# A three-helix minibinder on an acyl carrier protein

The target is an acyl carrier protein from Eubacteriales, a small helical protein whose conserved serine, Ser36 here, carries the phosphopantetheine arm. Nobody measured binding here: the structures and the effects of each change all come from a structure prediction model.

Target sequence: MIDKLRKIISENIFVEMENLEKLSSNDKLTNIGLDSINLIYIIGEIEEQFGFNFIDEELFLENFETLEKISDLINKRKNVNIDDSRIKK

Starting binder sequence: PPESRAEVRRRQARGAARLLNRLAARLRRPGEPLDSPRTQRAVNRRLRELLGATPDEIRRLRRAIAAA

The two are predicted to dock like this:
Amino acid sequence: MIDKLRKIISENIFVEMENLEKLSSNDKLTNIGLDSINLIYIIGEIEEQFGFNFIDEELFLENFETLEKISDLINKRKNVNIDDSRIKK
Amino acid sequence: PPESRAEVRRRQARGAARLLNRLAARLRRPGEPLDSPRTQRAVNRRLRELLGATPDEIRRLRRAIAAA
Repeated sequence: MIDKLRKIISENIFVEMENLEKLSSNDKLTNIGLDSINLIYIIGEIEEQFGFNFIDEELFLENFETLEKISDLINKRKNVNIDDSRIKK
Repeated sequence: PPESRAEVRRRQARGAARLLNRLAARLRRPGEPLDSPRTQRAVNRRLRELLGATPDEIRRLRRAIAAA
């Protein structure tokens, strides 16, 4: 998962993979150039590549500040999507 | 294996368009088209509130989606 996230980020922030590998999972991505526009592109790519849609409550810049936060969101949504489908029936 | 820059831009535009359309569908009033000016202003406001996007950034994003 983390390697896939680094690749998505490198394609949208225009940062070398070597620099992303040096980044701690808790380091702020704004330090390497995350902004609101490339975040929108990153969100869209995560949704397409992982096969789910974020909900409005998850679409805050704060929730995408670090690799760890993004990974936690993806894992949570993958599990909740399964449960939400069953709950809505 | 590597995607061209045009292919990347098109993929990025598709993802962004899906997100904006999802927001529009949630923010539209019953009977309003998704592209109504009221609905689109609400989408822009949500992008500013949630992600901190400036009006200029939003205009650039929408142009990129339309060009793809």

The starting design is a 68-residue minibinder of three helices. In its modelled complex, helix 1 lies along an acidic stretch of the target. The binder's Arg11 forms salt bridges with the target's Glu11 and Glu45, Arg22 pairs with Glu47 and hydrogen-bonds to Asn53, and Arg26 pairs with Asp56. Gln12 hydrogen-bonds to the target's Asn12 and, like Ala16, rests against Tyr41. Helices 2 and 3 cover a greasier patch: the binder's Leu50 and Leu51 meet Leu59, Phe60 and Ile40, and Leu61 sits on Ile40 and Tyr41. Arg46, on helix 2, also pairs with Asp56, while Glu57, on helix 3, touches Ile37 but lies near the like-charged Asp35.

## p.Leu51Lys and p.Leu61Glu

The first mutant combined p.Leu51Lys on helix 2 with p.Leu61Glu on helix 3. It ranked far lower than the starting design, which remained the current lead. Leu51 had packed against the target's Ile40 and Phe60, and Leu61 against Ile40 and Tyr41. With both replaced, the model could no longer place the binder with confidence, so no new contacts can be read. A likely reason is that charged side chains suit this apolar patch poorly, though the pair cannot be separated.

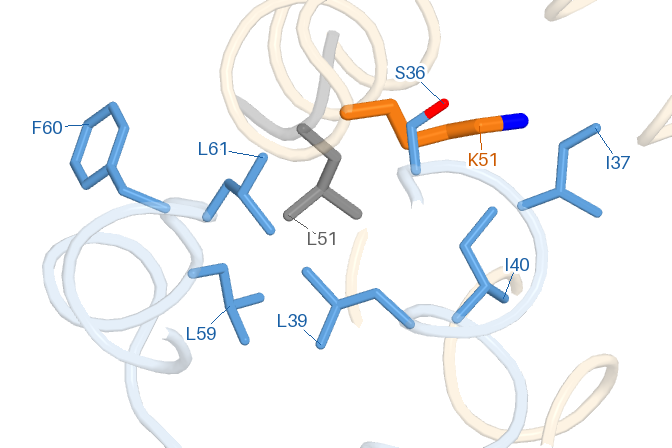
Close-up of p.Leu51Lys, with the target's Ser36, Ile37, Leu39, Ile40, Leu59, Phe60 and Leu61 in blue, the old side chain in gray and the new one in orange. Dashes in these pictures mark polar contacts in a single prediction; only those that persist from model to model count as bonds in the text.

## p.Val8Ala and p.Ala17Ser

The next mutant carried p.Val8Ala and p.Ala17Ser, both on helix 1. It ranked higher and became the current lead. Neither position held a steady contact with the target before or after, and the binder's Arg46 even lost its salt bridge with Asp56. The interface therefore does not explain the gain, and nothing shows which replacement mattered.

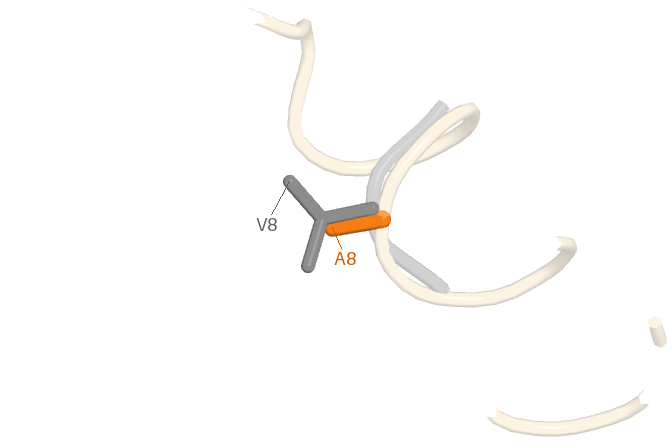
Close-up of p.Val8Ala, where no target residue is close enough to be drawn.

## p.Leu23Phe

On that lead, p.Leu23Phe changed a helix 1 residue at the edge of the interface. It ranked about level, so the lead was kept. Leu23 had only grazed the target's Asp56 and Leu59; Phe23 packed against both, and the binder's Arg46 regained its salt bridge with Asp56. The larger aromatic ring probably accounts for the fuller contact, but that brought no clear predicted benefit.

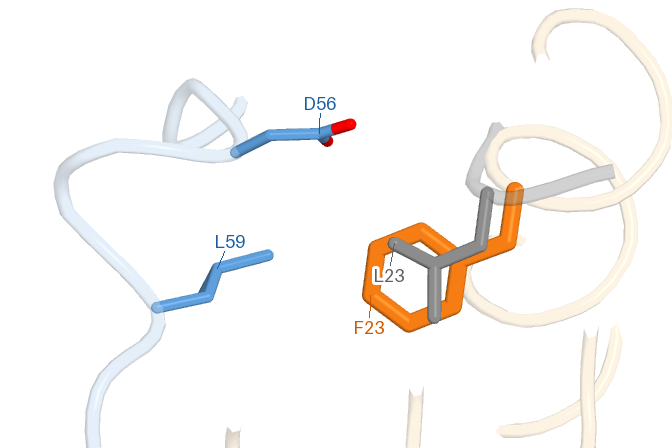
Close-up of p.Leu23Phe, with the target's Asp56 and Leu59 drawn.

## p.Leu51Tyr and p.Leu61Val

This mutant joined p.Leu51Tyr to p.Leu61Val, and it was predicted to destabilize the complex strongly; the current lead stood. In that lead, Leu51 packed on the target's Ile40 while its backbone hydrogen-bonded to Ser36. Tyr51 touched more residues, namely Leu39, Ile40, Ile43 and Leu59, but the backbone bond was gone, as was another to Ser36 from the binder's Ala53. Val61 kept Ile40 and lost Ile37 and Tyr41, as might be expected of a shorter side chain. More contact at position 51 did not rescue the pair.

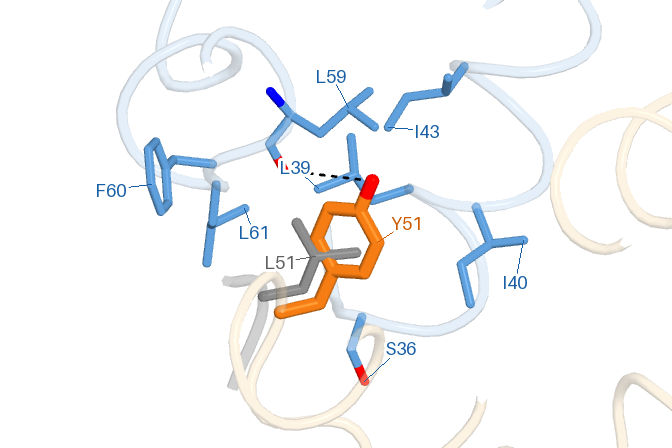
Close-up of p.Leu51Tyr, with the target's Ser36, Leu39, Ile40, Ile43, Leu59, Phe60 and Leu61 drawn.

## p.Arg11Lys, p.Ala16Val and p.Leu51Glu

Three replacements came together here: p.Arg11Lys and p.Ala16Val on helix 1, and p.Leu51Glu on helix 2. The mutant ranked far lower and was dropped. The lead had Arg11 paired with the target's Glu45, Ala16 against Tyr41, and Leu51 on Ile40. No trustworthy placement of the binder survived. Putting a negative charge beside Ile40 is a plausible cause, but the other two changes cannot be cleared.

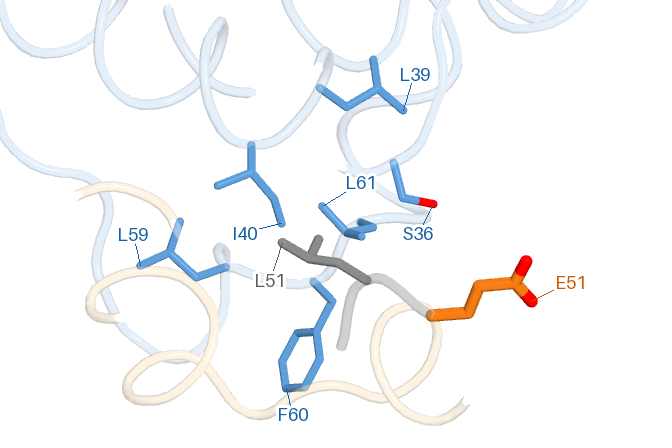
Close-up of p.Leu51Glu, with the target's Ser36, Leu39, Ile40, Leu59, Phe60 and Leu61 drawn.

## p.Leu47Phe and p.Leu51Ile

Both p.Leu47Phe and p.Leu51Ile fall on helix 2. Together they ranked lower, and the lead did not change. Phe47 packed on the target's Ile40, which Leu47 had scarcely reached. Ile51 kept its backbone hydrogen bond to Ser36 and spread over Ser36, Leu39, Ile40 and Leu61. Elsewhere, the binder's Gln12 lost its hydrogen bond to the target's Asn12, and Ala53 its backbone bond to Ser36. Since other contacts were gained, the tally does not clearly explain the drop.

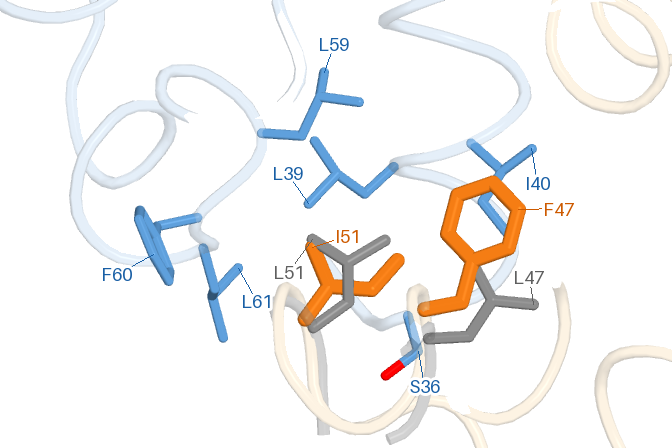
Close-up of p.Leu51Ile and p.Leu47Phe, with the target's Ser36, Leu39, Ile40, Leu59, Phe60 and Leu61 drawn.

## p.Ala16Ile and p.Ala53Tyr

Two alanines were enlarged, by p.Ala16Ile on helix 1 and p.Ala53Tyr in the loop between helices 2 and 3. The mutant ranked far lower, leaving the lead in place. Ile16 added Ile40 to the contact with the target's Tyr41, and Tyr53 packed on Ser36, Ile37 and Ile40 while its side chain hydrogen-bonded to the backbone of Ser36. Yet the binder's Leu51 lost both its packing on Ile40 and its backbone bond to Ser36. The added bulk may have pushed Leu51 out of place.

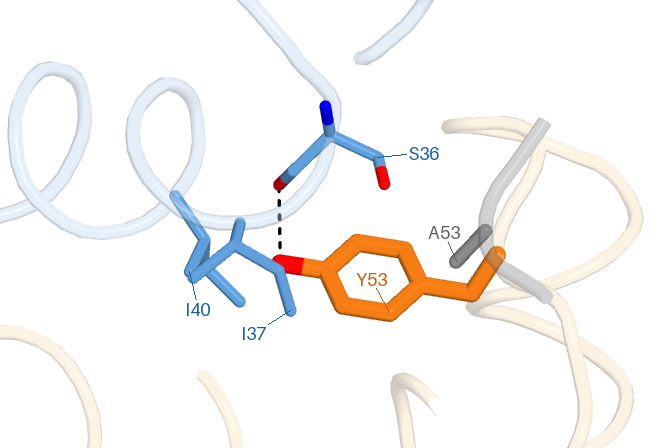
Close-up of p.Ala53Tyr, with the target's Ser36, Ile37 and Ile40 drawn.

## p.Glu7Gln

The single replacement p.Glu7Gln, on helix 1, left the ranking essentially unchanged and was not carried forward. Neither Glu7 nor Gln7 held a steady contact with the target, so losing this charge had little at the interface to disturb.

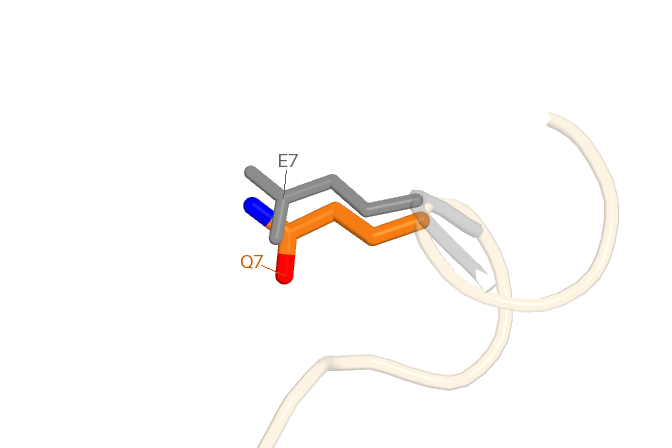
Close-up of p.Glu7Gln, where no target residue is close enough to be drawn.

## p.Arg11Lys, p.Arg22Ala and p.Leu50Ala

This mutant combined p.Arg11Lys and p.Arg22Ala on helix 1 with p.Leu50Ala on helix 2. It ranked lower than the current lead, which was retained. Lys11 preserved the salt bridge with the target's Glu45. Arg22 had paired with Glu47, hydrogen-bonded to Asn53 and the backbone of Phe54, and packed on Asn53; Ala22 reached nothing. Ala50 held on to Phe60 and the backbone bond with Leu61 but lost Leu59. The short alanine side chains probably left gaps, though their shares of the loss are unknown.

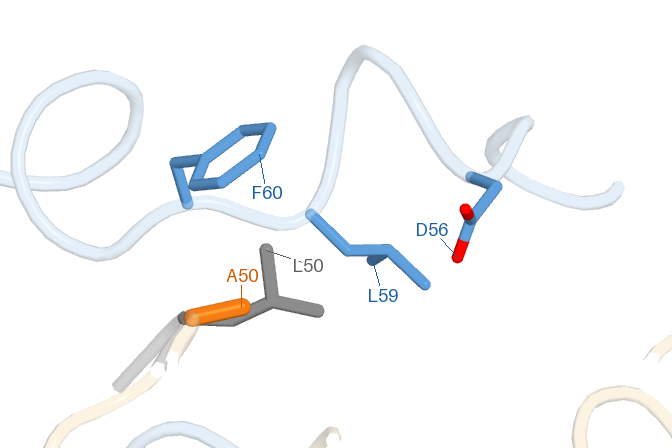
Close-up of p.Leu50Ala, with the target's Asp56, Leu59 and Phe60 drawn.

## p.Ser4Thr, p.Leu23Phe and p.Ala53Met

Here p.Leu23Phe returned, alongside p.Ser4Thr near the N-terminus and p.Ala53Met in the loop after helix 2. The mutant was predicted to stabilize the complex and became the current lead. Thr4, like Ser4, made no steady contact. Phe23 again packed on the target's Asp56 and Leu59. Met53 gave up the backbone hydrogen bond to Ser36 but laid its side chain on Ser36 and Ile40. That apolar contact may have helped, although the three replacements were not separated.

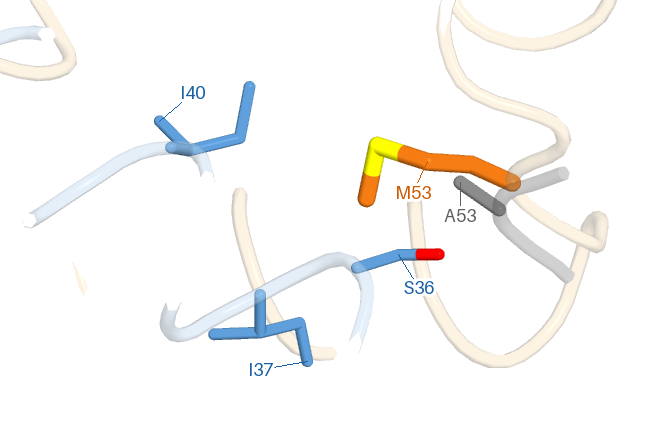
Close-up of p.Ala53Met, with the target's Ser36, Ile37 and Ile40 drawn.

## p.Glu49Asp

With p.Glu49Asp, a helix 2 acid was shortened but kept its charge. The mutant ranked about the same, and the lead was unchanged. Glu49 had only brushed the target's Phe60, and Asp49 made no steady contact. The binder's Glu57 gained a hydrogen bond to Ser36, without visible effect on the ranking.

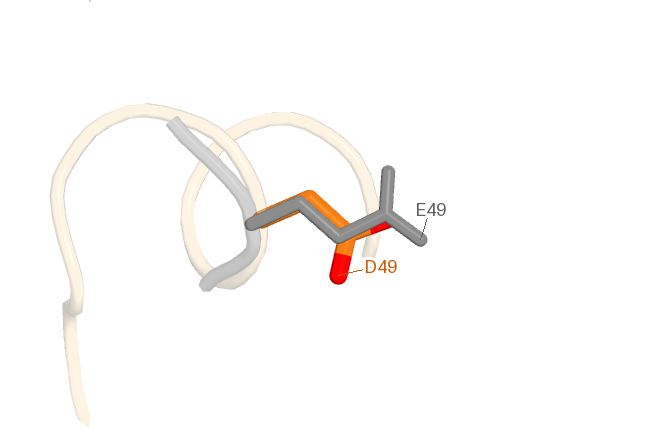
Close-up of p.Glu49Asp, where no target residue is close enough to be drawn.

## p.Pro1Ser

Next, p.Pro1Ser altered the binder's first residue. It ranked higher and became the current lead. Neither Pro1 nor Ser1 had a steady contact with the target, and no other contact changed, so the model's preference has no explanation at the interface.

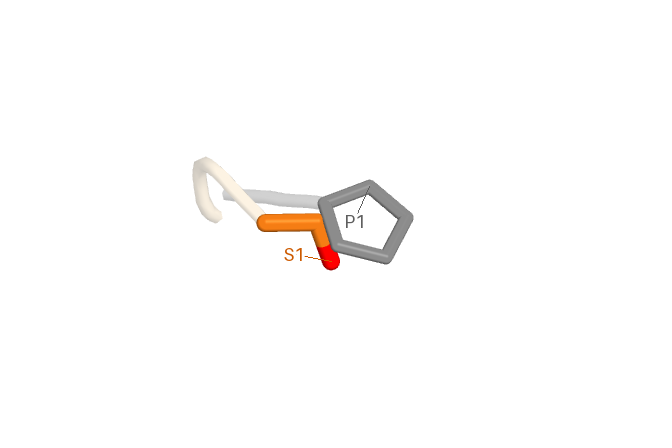
Close-up of p.Pro1Ser, where no target residue is close enough to be drawn.

## p.Leu19Asn

The replacement p.Leu19Asn, in the middle of helix 1, was predicted to destabilize the complex severely, and the lead was kept. Leu19 had packed on the target's Ile40. Asn19 only skimmed Ile40, Ile43, Gly44 and Glu47, and the binder's Leu50 lost its packing on Leu59. A polar amide is probably a poor substitute for an apolar side chain against Ile40.

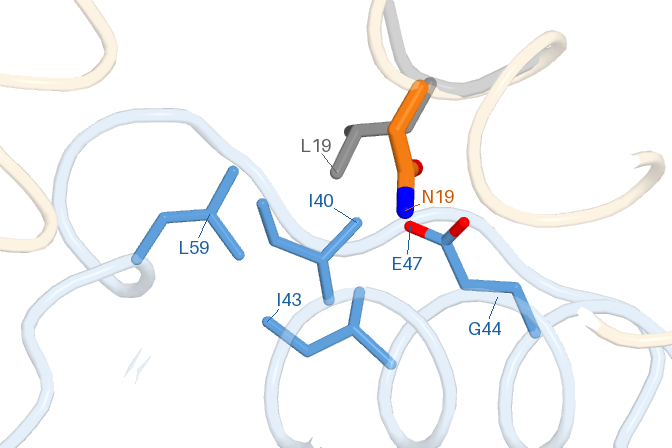
Close-up of p.Leu19Asn, with the target's Ile40, Ile43, Gly44, Glu47 and Leu59 drawn.

## p.Leu19Arg, p.Arg46Ala and p.Glu57Lys

Position 19 changed again, as p.Leu19Arg, together with p.Arg46Ala on helix 2 and p.Glu57Lys on helix 3. The mutant ranked lower, so the lead stayed. Arg19 gave up Ile40 for salt bridges with the target's Glu47 and Asp56, a hydrogen bond to the backbone of Phe54 and packing on Leu59. Ala46 lost the salt bridge with Asp56, whereas Lys57 still packed on Ile37. The new charge pairs apparently did not make up for what was lost, but the blame cannot be divided.

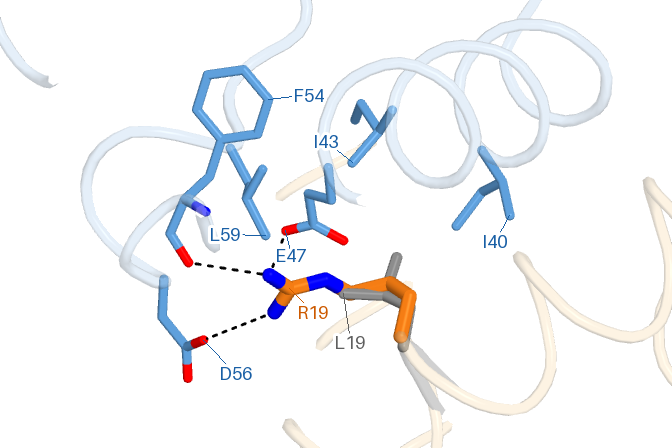
Close-up of p.Leu19Arg, with the target's Ile40, Ile43, Glu47, Phe54, Asp56 and Leu59 drawn.

## p.Arg11Gly, p.Arg18Gln and p.Leu47Ala

This mutant brought p.Arg11Gly and p.Arg18Gln on helix 1 together with p.Leu47Ala on helix 2. It ranked far lower and was not adopted. In the lead, Arg11 paired with the target's Glu45 and hydrogen-bonded to Asn12, Arg18 paired with Glu48, and Leu47 barely met Ile40. Afterwards the binder had no reliable predicted position. Removing two positive charges that faced acidic residues is the likeliest reason, though not an isolated one.

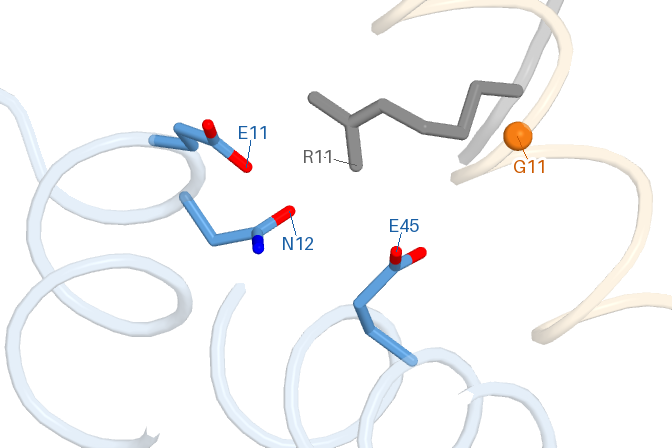
Close-up of p.Arg11Gly, with the target's Glu11, Asn12 and Glu45 drawn.

## p.Arg22Leu and p.Leu50Glu

In this mutant, p.Arg22Leu removed a charge from helix 1 and p.Leu50Glu added one to helix 2. It ranked about level, and the lead remained. Leu22 lost the salt bridge with the target's Glu47 and the hydrogen bond to Asn53 but still packed on Asn53. Glu50 kept Phe60, lost Leu59 and formed a backbone bond with Leu61. The contact each side chain retained may be why the pair was tolerated.

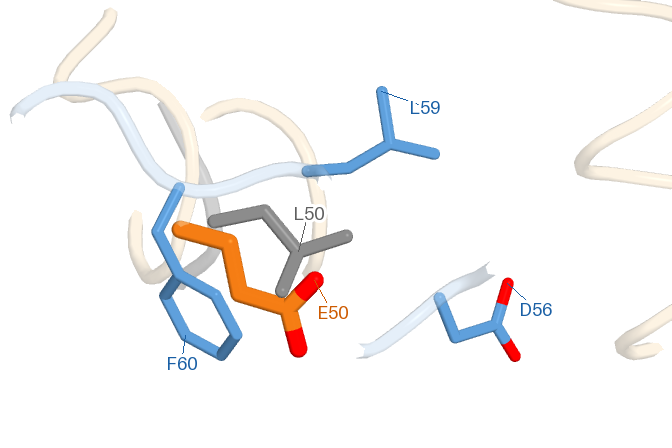
Close-up of p.Leu50Glu, with the target's Asp56, Leu59 and Phe60 drawn.

## p.Phe23Leu

Finally, p.Phe23Leu reversed an earlier helix 1 replacement. It ranked about the same, so Phe23 was kept. Phe23 had packed on the target's Asp56 and Leu59, while Leu23 merely touched Asp56; the binder's Arg22 gained a hydrogen bond to the backbone of Phe54. Both side chains are apolar, and the model seems nearly indifferent between them.

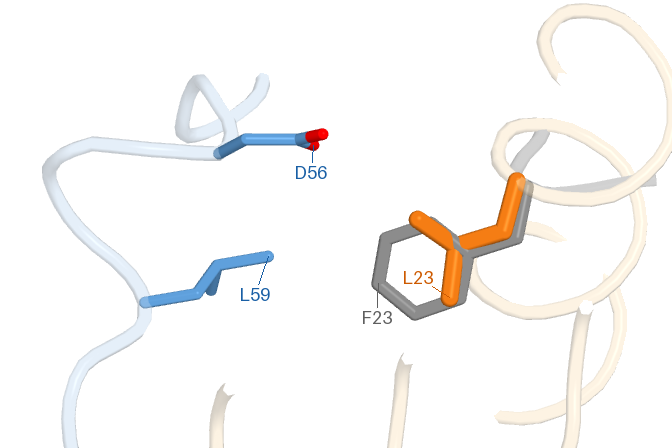
Close-up of p.Phe23Leu, with the target's Asp56 and Leu59 drawn.

## The best design

The overall best was the p.Pro1Ser mutant, which also carried p.Ser4Thr, p.Val8Ala, p.Ala17Ser, p.Leu23Phe and p.Ala53Met. It ranked far higher than the starting design, and its modelled interface is confident.

Final binder sequence: SPETRAEARRRQARGASRLLNRFAARLRRPGEPLDSPRTQRAVNRRLRELLGMTPDEIRRLRRAIAAA

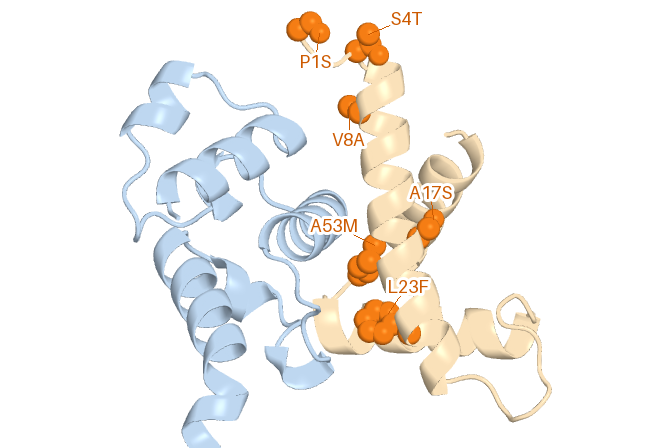
The whole final complex, with the target in pale blue, the binder in pale orange and the side chains that differ from the start as orange spheres.

## What this target wants from a binder

The predictions favor an apolar core around the target's Ile40, flanked by positive charge. Leucine at binder position 19 is the best supported choice: asparagine alone ranked far lower, and arginine ranked lower in company. Leucine at 51 is also favored, since lysine, glutamate, tyrosine and isoleucine all appeared in mutants that fell, though never alone. Leu61 and the small Ala16 deserve similar, equally provisional, caution. At position 53, methionine came with a gain and tyrosine with a large loss, both in combinations, so a flexible apolar side chain looks the safer choice.

Along helix 1, arginines at 11, 18 and 26 match the target's Glu45, Glu48 and Asp56. Lysine at 11 can keep its salt bridge, but losing the charges at 11 and 18 together with Leu47 went badly. Position 22 is more forgiving: leucine was tolerated alongside glutamate at 50, whereas alanine at both positions, with lysine at 11, ranked lower. Position 23 accepts leucine or phenylalanine.

What to avoid, on these predictions, is polar or charged chemistry against Ile40, and added bulk that displaces Leu51. A longer contact list is no guarantee of a better rank, and some gains arose at positions that never touched the target.